An arginine on a short helix sat at the centre of the binding site, between a patch of valine and tryptophan and a glycine-rich loop. The target was a DNA-binding XRE family transcriptional regulator from Sphingomonas, and the design a 91-residue minibinder. Every structure and binding outcome here was computed, and none was measured.

Target sequence: MTLGDDPLMRFRGRDGREMVMVPADIYDRLRELAAQALQALPPADVAAAIAGGAHPLAAWRRHRGLSQHALAARAGVSRVWISRIEMGAGHGTPATRLKLAAALEVAVGALEVIDLSPRT

Starting binder: SFEKMIDSQDLSDKQPVAYVDLAFELLQNGKPEEAQSVVRGLLKKYPEAKNKKLVRLNFKFMLQYMKESEDKYPIDPELLEEVEKVVKESQ

A model of the two together, with the target as the first chain:
């Protein structure tokens, strides 16, 4: 434990919000990590398409200005695979998802379907 | 091999997705005999398409890819006909 077993001092502000104190170097490091994570967010048009129900593969393909045929040629996979994945009928194997991610110049995780449903 | 592996798995609605993913991978990598063995295993477990959208869609995509692959690989025309029959009967 970097700050003992209770690494952060907690207190309640005047507005009723629970607050914590952190050492400045830890705060700066957390800010850096948060900034890096925000820079890893998809472009706004990709995010909007996914929120609108498009498969991430289709959203990124369109963002790159590629037809299914063009992506297929670039990735070395069949267009039928791409069509099937984009329609939600299949997932692709890990090997195929890596080829598609490389062709789109994204991390393979960017092509995963994310459940954005509320927790409640 | 692949057919035996598929026979040992659960028959849930997710199985056709896994069979077709594997068959696609095998065709893409120039292994048409193994891919056709997977397709035969799928037909054995689903001799008629269930009246479920996901099963029908996966058989349609499988048929499409097998037809696309005929130019590159020997695809058994009798197997193609069997898959096509399942696709037509599921409509």
């Amino acid at each position: 434990m970097t700050l003992g077993d209770d690494p952060l001092m907690r207190f309640r502000g005047r507005d009723g919000r629970e607050m914590v104190m952190v050492p400045a170097d830890i705060y700066d490091r957390l800010r850096e990590l948060a900034a890096q994570a925000l820079q890893a967010l998809p472009p706004a048009d990709v995010a909007a398409a996914i929120a609108g129900g498009a498969h991430p593969l289709a959203a990124w393909r369109r963002h790159r200005g590629l037809s299914q045929h063009a992506l297929a040629a670039r990735a070395g996979v069949s267009r039928v695979w791409i069509s099937r994945i984009e329609m939600g009928a299949g997932h692709g194997t890990p090997a195929t998802r890596l080829k598609l991610a490389a062709a789109l110049e994204v991390a393979v995780g960017a092509l995963e379907v994310i459940d954005l449903s509320p927790r409640t | 091999s692949f057919e035996k592996m598929i026979d040992s798995q659960d028959l849930s609605d997710k199985q056709p997705v896994a069979y077709v993913d594997l068959a696609f991978e095998l065709l893409q990598n120039g292994k048409p005999e193994e891919a056709q063995s997977v397709v035969r295993g799928l037909l054995k477990k689903y001799p008629e398409a269930k009246n479920k959208k996901l099963v029908r869609l996966n058989f349609k995509f499988m048929l499409q890819y097998m037809k696309e692959s005929e130019d590159k690989y020997p695809i058994d025309p009798e197997l193609l006909e069997e898959v096509e029959k399942v696709v037509k009967e599921s409509q």

Binder helices 2 and 4 formed the interface. Binder V17, V20, D21, F24, N58 and F61 surrounded the arginine, target R84. Each candidate was made from, and compared with, the best design so far, called the parent sequence.

## Candidate 1: D21N, Q28V, N29F, E68V

Were the binder to take on D21N, Q28V, N29F and E68V, the predicted result would be a large loss of binding. Binder D21 had formed a salt bridge with target R84, while Q28 and E68 had hydrogen-bonded to target T96 and S78, and N29 had grazed target K99. Asparagine lacks the charge and valine the polar groups for those bonds, but the complex could not be modelled reliably and no single substitution could be blamed.

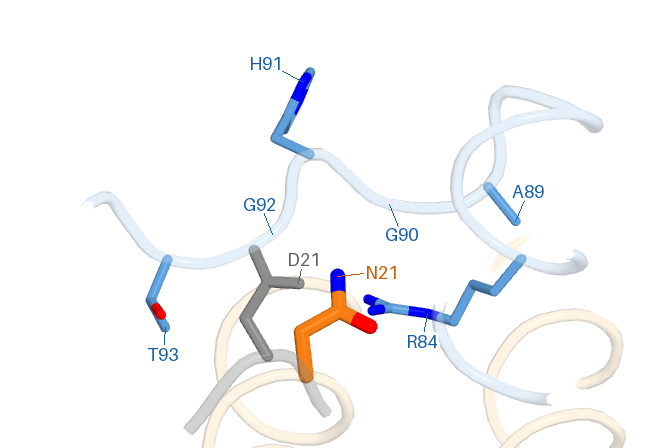
D21N overlaid on the parent's pose, with the old side chain gray, the new one orange, and target residues, including R84 and G92, blue. Here and below, any dashes link polar atoms that lie close in one sampled model; a bond that most other predictions lack is treated as absent in the text.

## Candidate 2: D21L

The D21L substitution severely compromised predicted affinity. Besides pairing with target R84, the aspartate had hydrogen-bonded to the backbone of target G92. Leucine can do neither, which probably explained why the binder found no convincing placement.

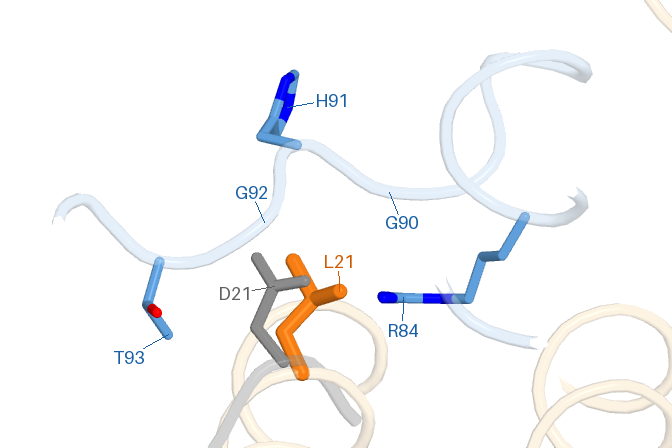
D21L superimposed on the parent's pose beside target R84 and G92.

## Candidate 3: A35M, Y65L

A35M with Y65L was flagged as probably tighter than the parent sequence in the prediction. Binder position 35, in helix 3, made no lasting target contact before or after. Binder Y65 had rested against target S78, V80 and W81, whereas leucine only brushed the first two. Elsewhere, binder D21 gained a hydrogen bond to target W81 and N58 settled against target A89, while Q28 lost its bond to target T96. A small shift in seating may have helped, though neither substitution was tested alone. Both were carried forward.

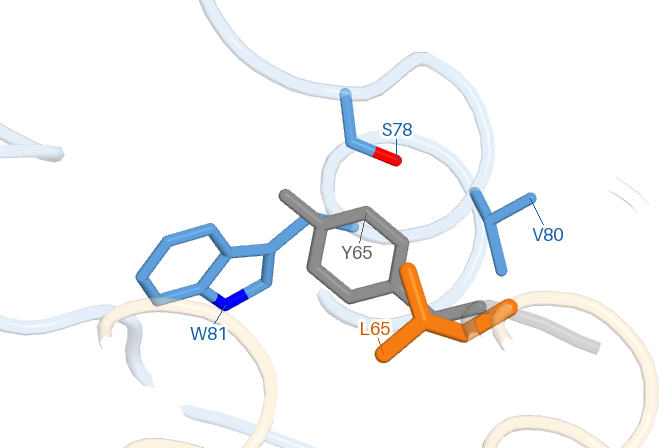
Y65L beside target S78, V80 and W81.

## Candidate 4: P16K

With P16K, the modelled result was an improvement in binding, and the substitution was kept. Neither residue had a steady contact with the target. Binder F61 gained packing against target V80, while L54 lost contact with target A89 and E68 its hydrogen bond to target S78. These changes did not clearly explain the gain, although replacing proline may have relaxed helix 2.

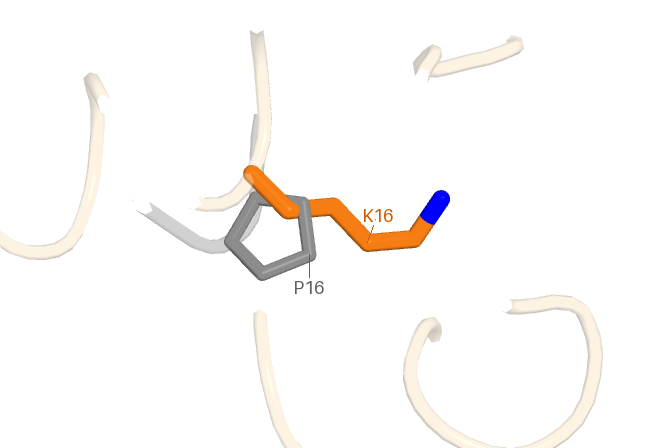
P16K, with no target residue near enough to draw.

## Candidate 5: P47K, V55I, L65F, E84K

The binder substitutions P47K, V55I, L65F and E84K together boosted computed affinity. Of these positions only 65 met the target, where phenylalanine lay against target S78 and V80 more fully than leucine had. Binder L54 also regained contact with target A89. The broader ring plausibly covered the valine better, but the other substitutions could have contributed through the fold or overall charge. All four entered the parent sequence.

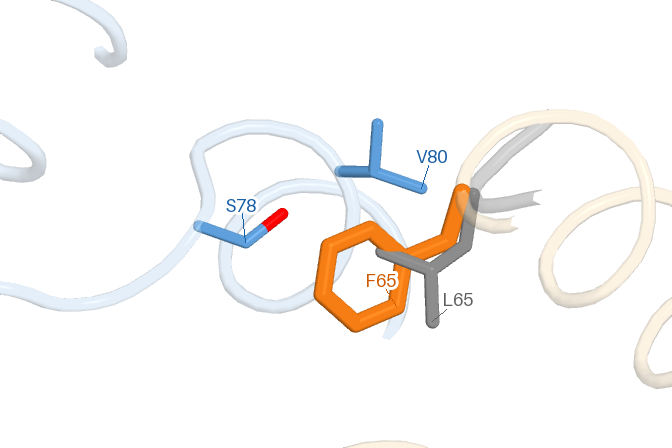
L65F beside target S78 and V80.

## Candidate 6: D21H

D21H was flagged as probably far looser than the parent sequence when modelled. By now binder D21 hydrogen-bonded to target W81 and the backbone of target H91 and G92, alongside its salt bridge. Histidine, larger and mostly neutral, seemed a poor match for this cluster of donors, and no dependable complex emerged.

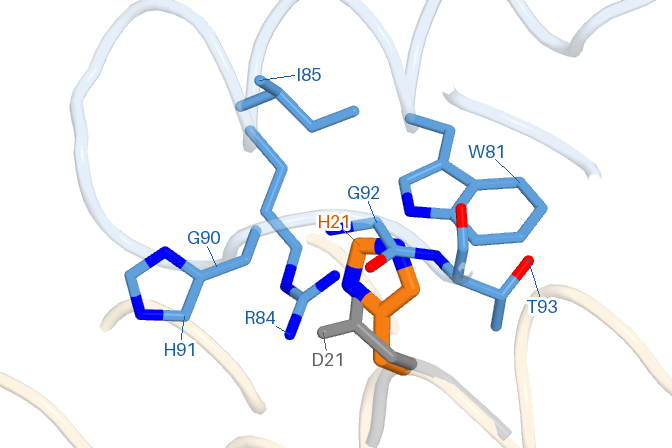
D21H overlaid on the parent's pose among target W81, R84, H91 and G92.

## Candidate 7: V17K

Were the binder to adopt V17K, a large loss of binding would be expected. Binder V17 had hydrogen-bonded to target R84 through its backbone, which lysine could in principle also do. With the new placement uncertain, the contacts gave no explanation, though a long, positive side chain near the arginine may have been unfavorable.

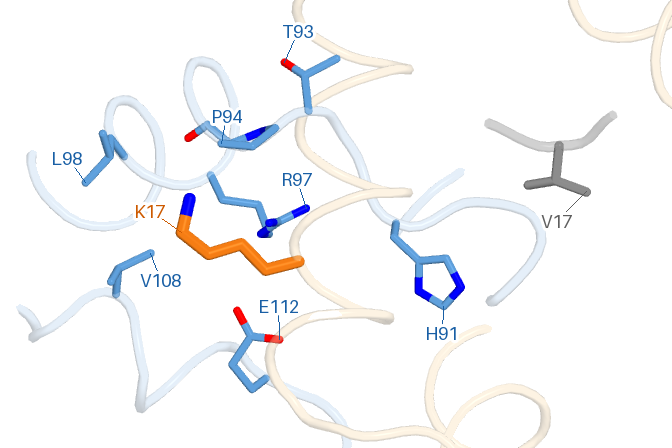
V17K laid onto the parent's pose, with target H91, P94, R97 and E112.

## Candidate 8: V20Y, E25V, F61L, F65L

The V20Y, E25V, F61L and F65L substitutions sharply reduced predicted affinity. Binder F61 had spanned target V80, S83, R84, M87 and A89, and F65 had covered target S78 and V80. Binder V20 had leaned on target R84, and E25 had hydrogen-bonded to target T93. Lost rings, crowding at the arginine and a missing polar group could each have left the binding mode unresolved.

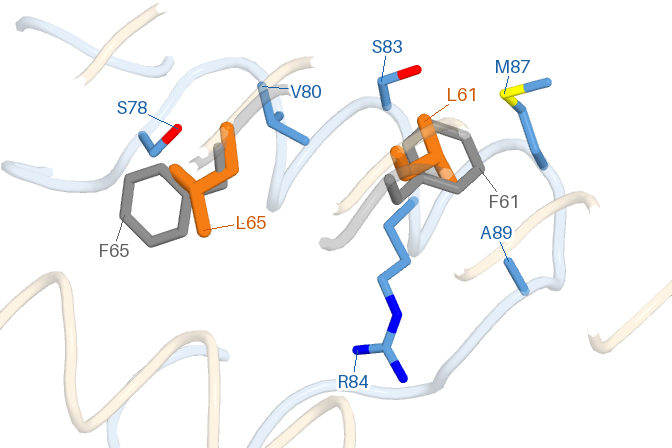
F61L and F65L with target S78, V80, R84 and M87.

## Candidate 9: E25Y, F65H

The prediction flagged E25Y with F65H as probably much weaker than the parent sequence. Tyrosine kept the glutamate's contact with target W81 but lost its packing and hydrogen bond with target T93. Histidine only skimmed target S78 and V80, which phenylalanine had covered. Either loss could have mattered, and a new bond from binder Q28 to the backbone of target G76 evidently did not compensate.

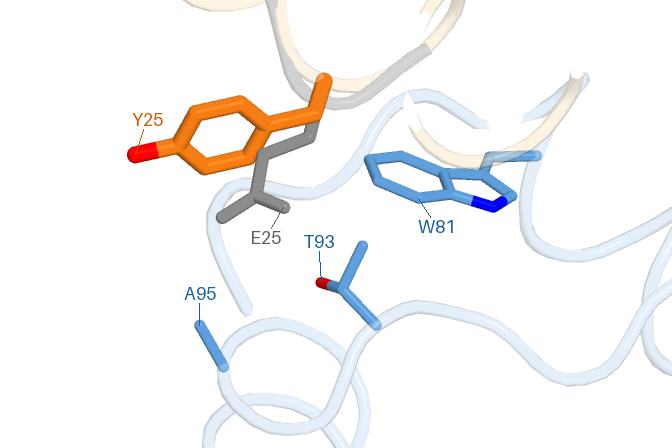
E25Y beside target W81, T93 and A95.

## Candidate 10: N58D

Taking on N58D produced a large computed loss of binding. Binder N58 had hydrogen-bonded to target R84 and to the backbone of target A89, against which it also packed. Aspartate made a salt bridge with the arginine, but both it and binder L54 lost contact with the alanine. An amide can donate a hydrogen bond and a carboxylate cannot, so the link to the loop was probably worth more than the added charge pair.

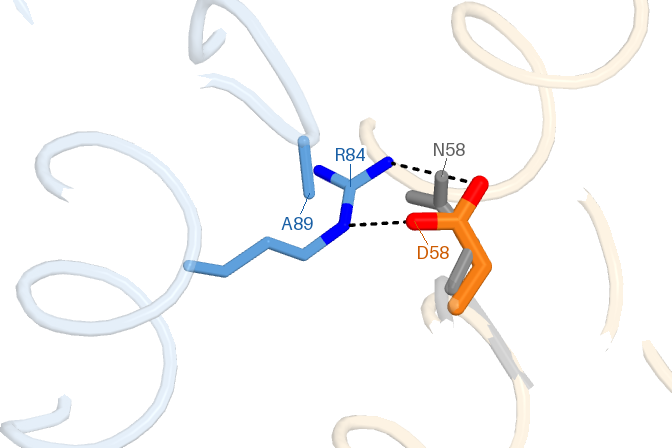
N58D beside target R84 and A89.

## Candidate 11: V20L, D21E

The V20L and D21E substitutions greatly weakened modelled affinity. Both original residues had contacted target R84, and both replacements kept their chemistry while adding a carbon. No trustworthy pose resulted, suggesting that space around the arginine was tight, although the two effects were not separated.

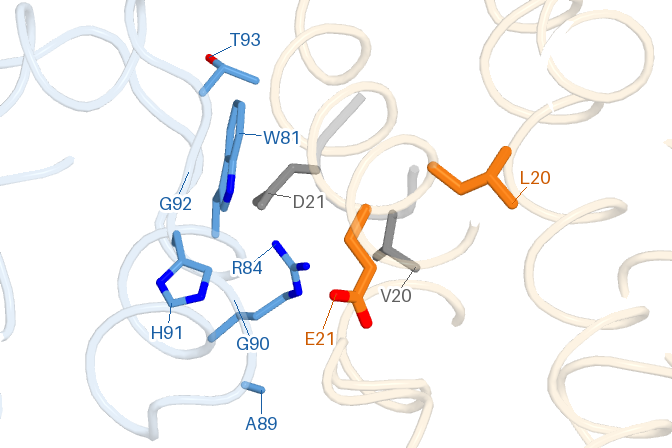
D21E and V20L superimposed on the parent's pose near target W81, R84 and G92.

## Candidate 12: Q28H

Q28H was flagged in modelling as probably looser than the parent sequence. Like glutamine, histidine lay against target V77 and W81, but it exchanged a hydrogen bond to the backbone of target S78 for bonds to target K99 and the G76 backbone. Binder D21 also lost its bond to target W81, so the new contacts at the rim may have come at the centre's expense.

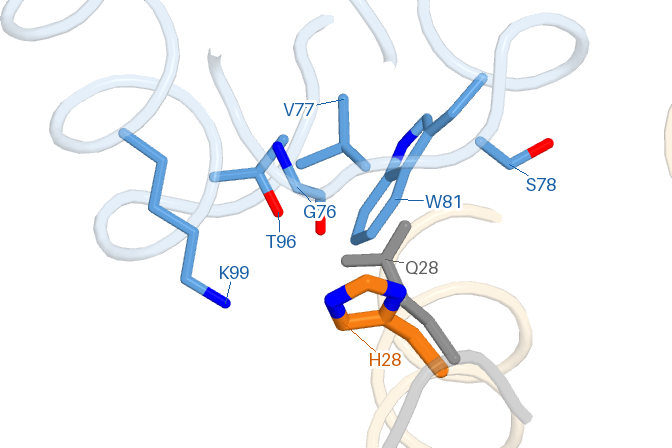
Q28H among target G76, V77, S78, W81 and K99.

## Candidate 13: V17M, F24S, E25T, Q28W

Were the binder to carry V17M, F24S, E25T and Q28W, predicted binding would fall steeply. Binder F24 had covered target V80, W81 and R84, and serine would probably leave a gap there. Threonine shortened the side chain reaching target T93, while tryptophan added bulk by target V77 and methionine added length near the arginine. The complex was too uncertain to separate these effects.

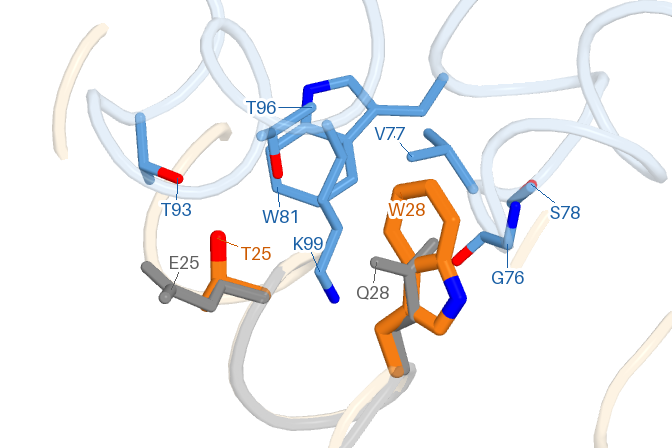
Q28W and E25T overlaid on the parent's pose near target V77, W81 and T93.

## Candidate 14: E25N, L54F

The E25N and L54F substitutions heavily compromised computed affinity. Phenylalanine touched target A89 as leucine had. Asparagine stayed against target W81 but no longer reached target T93. This echoed candidate 9 and pointed to a need for glutamate's length and charge, although both candidates carried a second substitution.

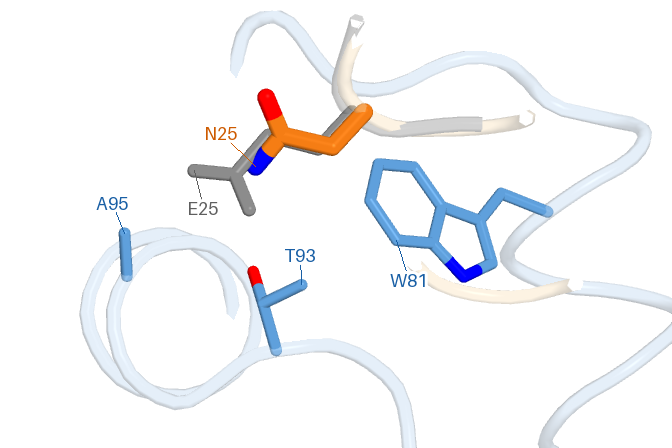
E25N beside target W81, T93 and A95.

## Candidate 15: D21L, F24W

D21L with F24W was flagged as likely to be far looser than the parent sequence in the model. Leucine removed the polar links to target W81, R84 and the loop, and tryptophan enlarged the ring facing target V80, W81 and R84. The binder could not be placed reliably. D21L alone had already done as much, so little was learned about tryptophan.

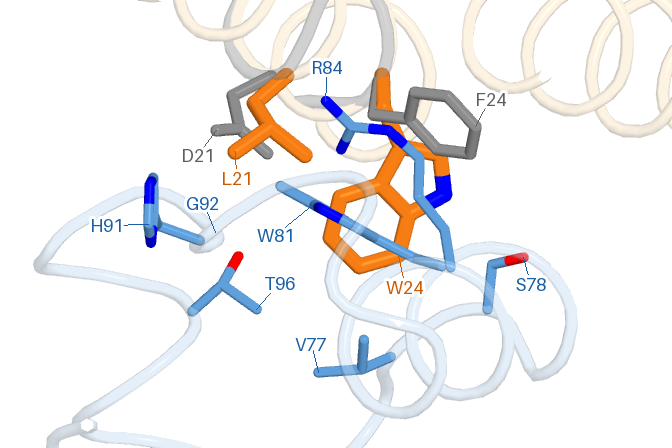
D21L and F24W laid onto the parent's pose near target W81, R84 and G92.

## Candidate 16: D21G, E25K, F61I, F65H

With D21G, E25K, F61I and F65H, the expected result was a large loss of binding. Glycine deleted the carboxylate paired with target R84, and lysine reversed the charge beside target T93. Both helix 4 phenylalanines over target V80 were also replaced. No clear arrangement emerged, possibly because polar and nonpolar contacts suffered together.

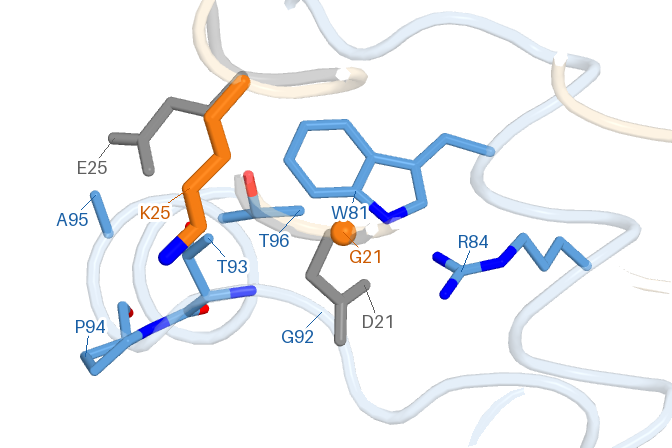
D21G and E25K overlaid on the parent's pose near target W81, R84 and T93.

## Candidate 17: V17A, F65K

The V17A and F65K substitutions cut predicted affinity drastically. Alanine could in principle keep the backbone bond to target R84, while lysine put a flexible, charged chain where a ring had covered target S78 and V80. Lost nonpolar packing was a plausible cause, but without a credible pose neither position could be singled out.

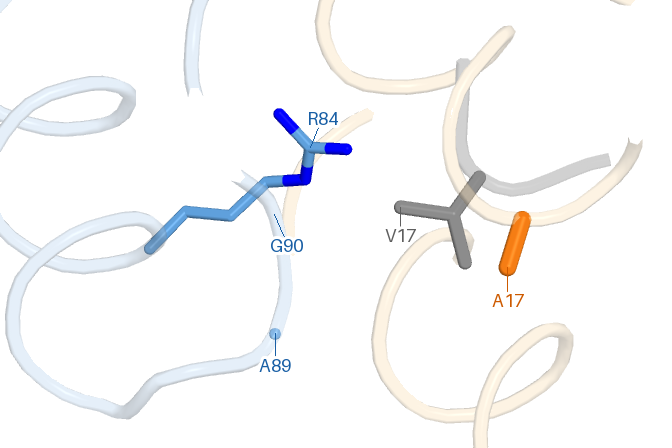
V17A superimposed on the parent's pose near target R84, A89 and G90.

## Candidate 18: V17F, N58Q, F61W, F65H

V17F, N58Q, F61W and F65H were together flagged by the prediction as probably far weaker than the parent sequence. The first three enlarged residues that had contacted target R84, and histidine made the ring over target V80 more polar. Crowding may have been responsible, though the binder's position remained in doubt.

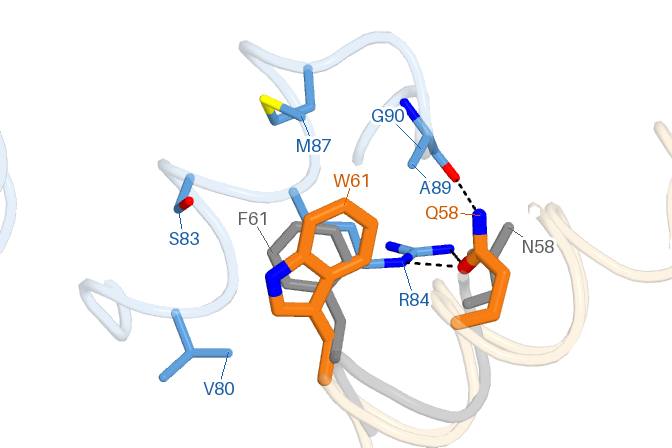
F61W and N58Q with target V80, R84, M87 and A89.

## Candidate 19: V20K, D21Y

Were the binder to take on V20K and D21Y, the computed result would be a severe loss of binding. Target R84 had lain against the valine and paired with the aspartate. A like charge and a bulky ring probably suited neither role, and no well-defined complex was found.

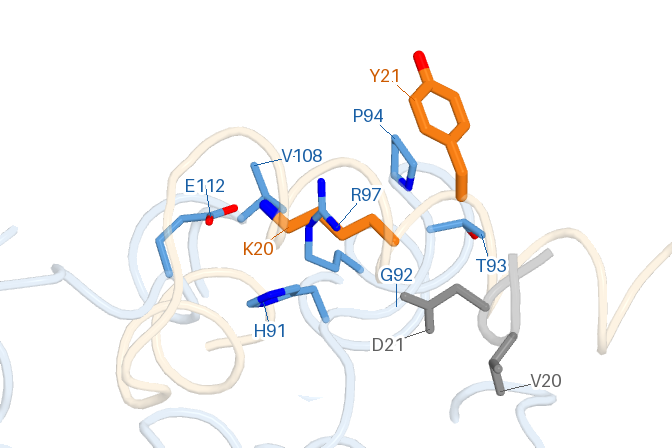
D21Y and V20K overlaid on the parent's pose, with target H91, G92, T93 and R97.

## The resulting design

Candidate 5 was the best overall, predicted to bind far better than the starting binder, with a confidently modelled interface. It carried P16K, A35M, P47K, V55I, Y65F (by way of leucine) and E84K.

Final binder: SFEKMIDSQDLSDKQKVAYVDLAFELLQNGKPEEMQSVVRGLLKKYKEAKNKKLIRLNFKFMLQFMKESEDKYPIDPELLEEVKKVVKESQ

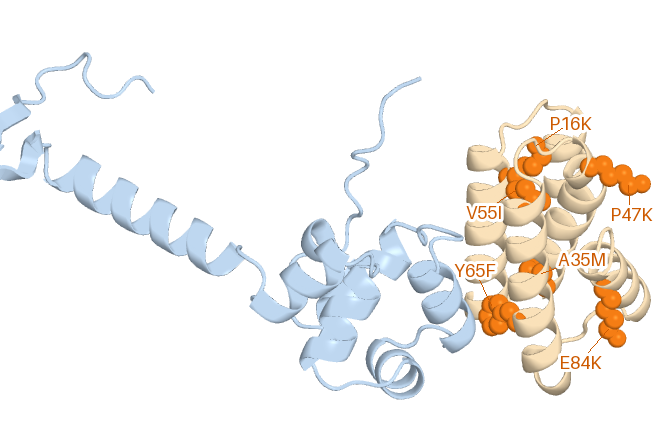
The final complex, with the target pale blue, the binder pale orange and side chains that differ from the start as orange spheres.

## What the target wanted

The predictions favored aspartate at binder position 21, pairing with target R84 and bonding to W81 and the loop backbone, and asparagine at 58, linking the arginine to target A89. Glutamine was preferred to histidine at binder position 28, and valine to lysine at 17. Single substitutions supported each of these choices.

Less directly, combined substitutions and contacts favored phenylalanine at binder positions 24, 61 and 65 around target V80, a compact valine at 20, and glutamate at 25 reaching target T93. Apart from position 65, all retained substitutions lay outside the contact surface. The changes the predictions argued against were added bulk or positive charge around target R84, loss of the binder's phenylalanine rings, and trading existing hydrogen bonds to the target backbone for new polar contacts.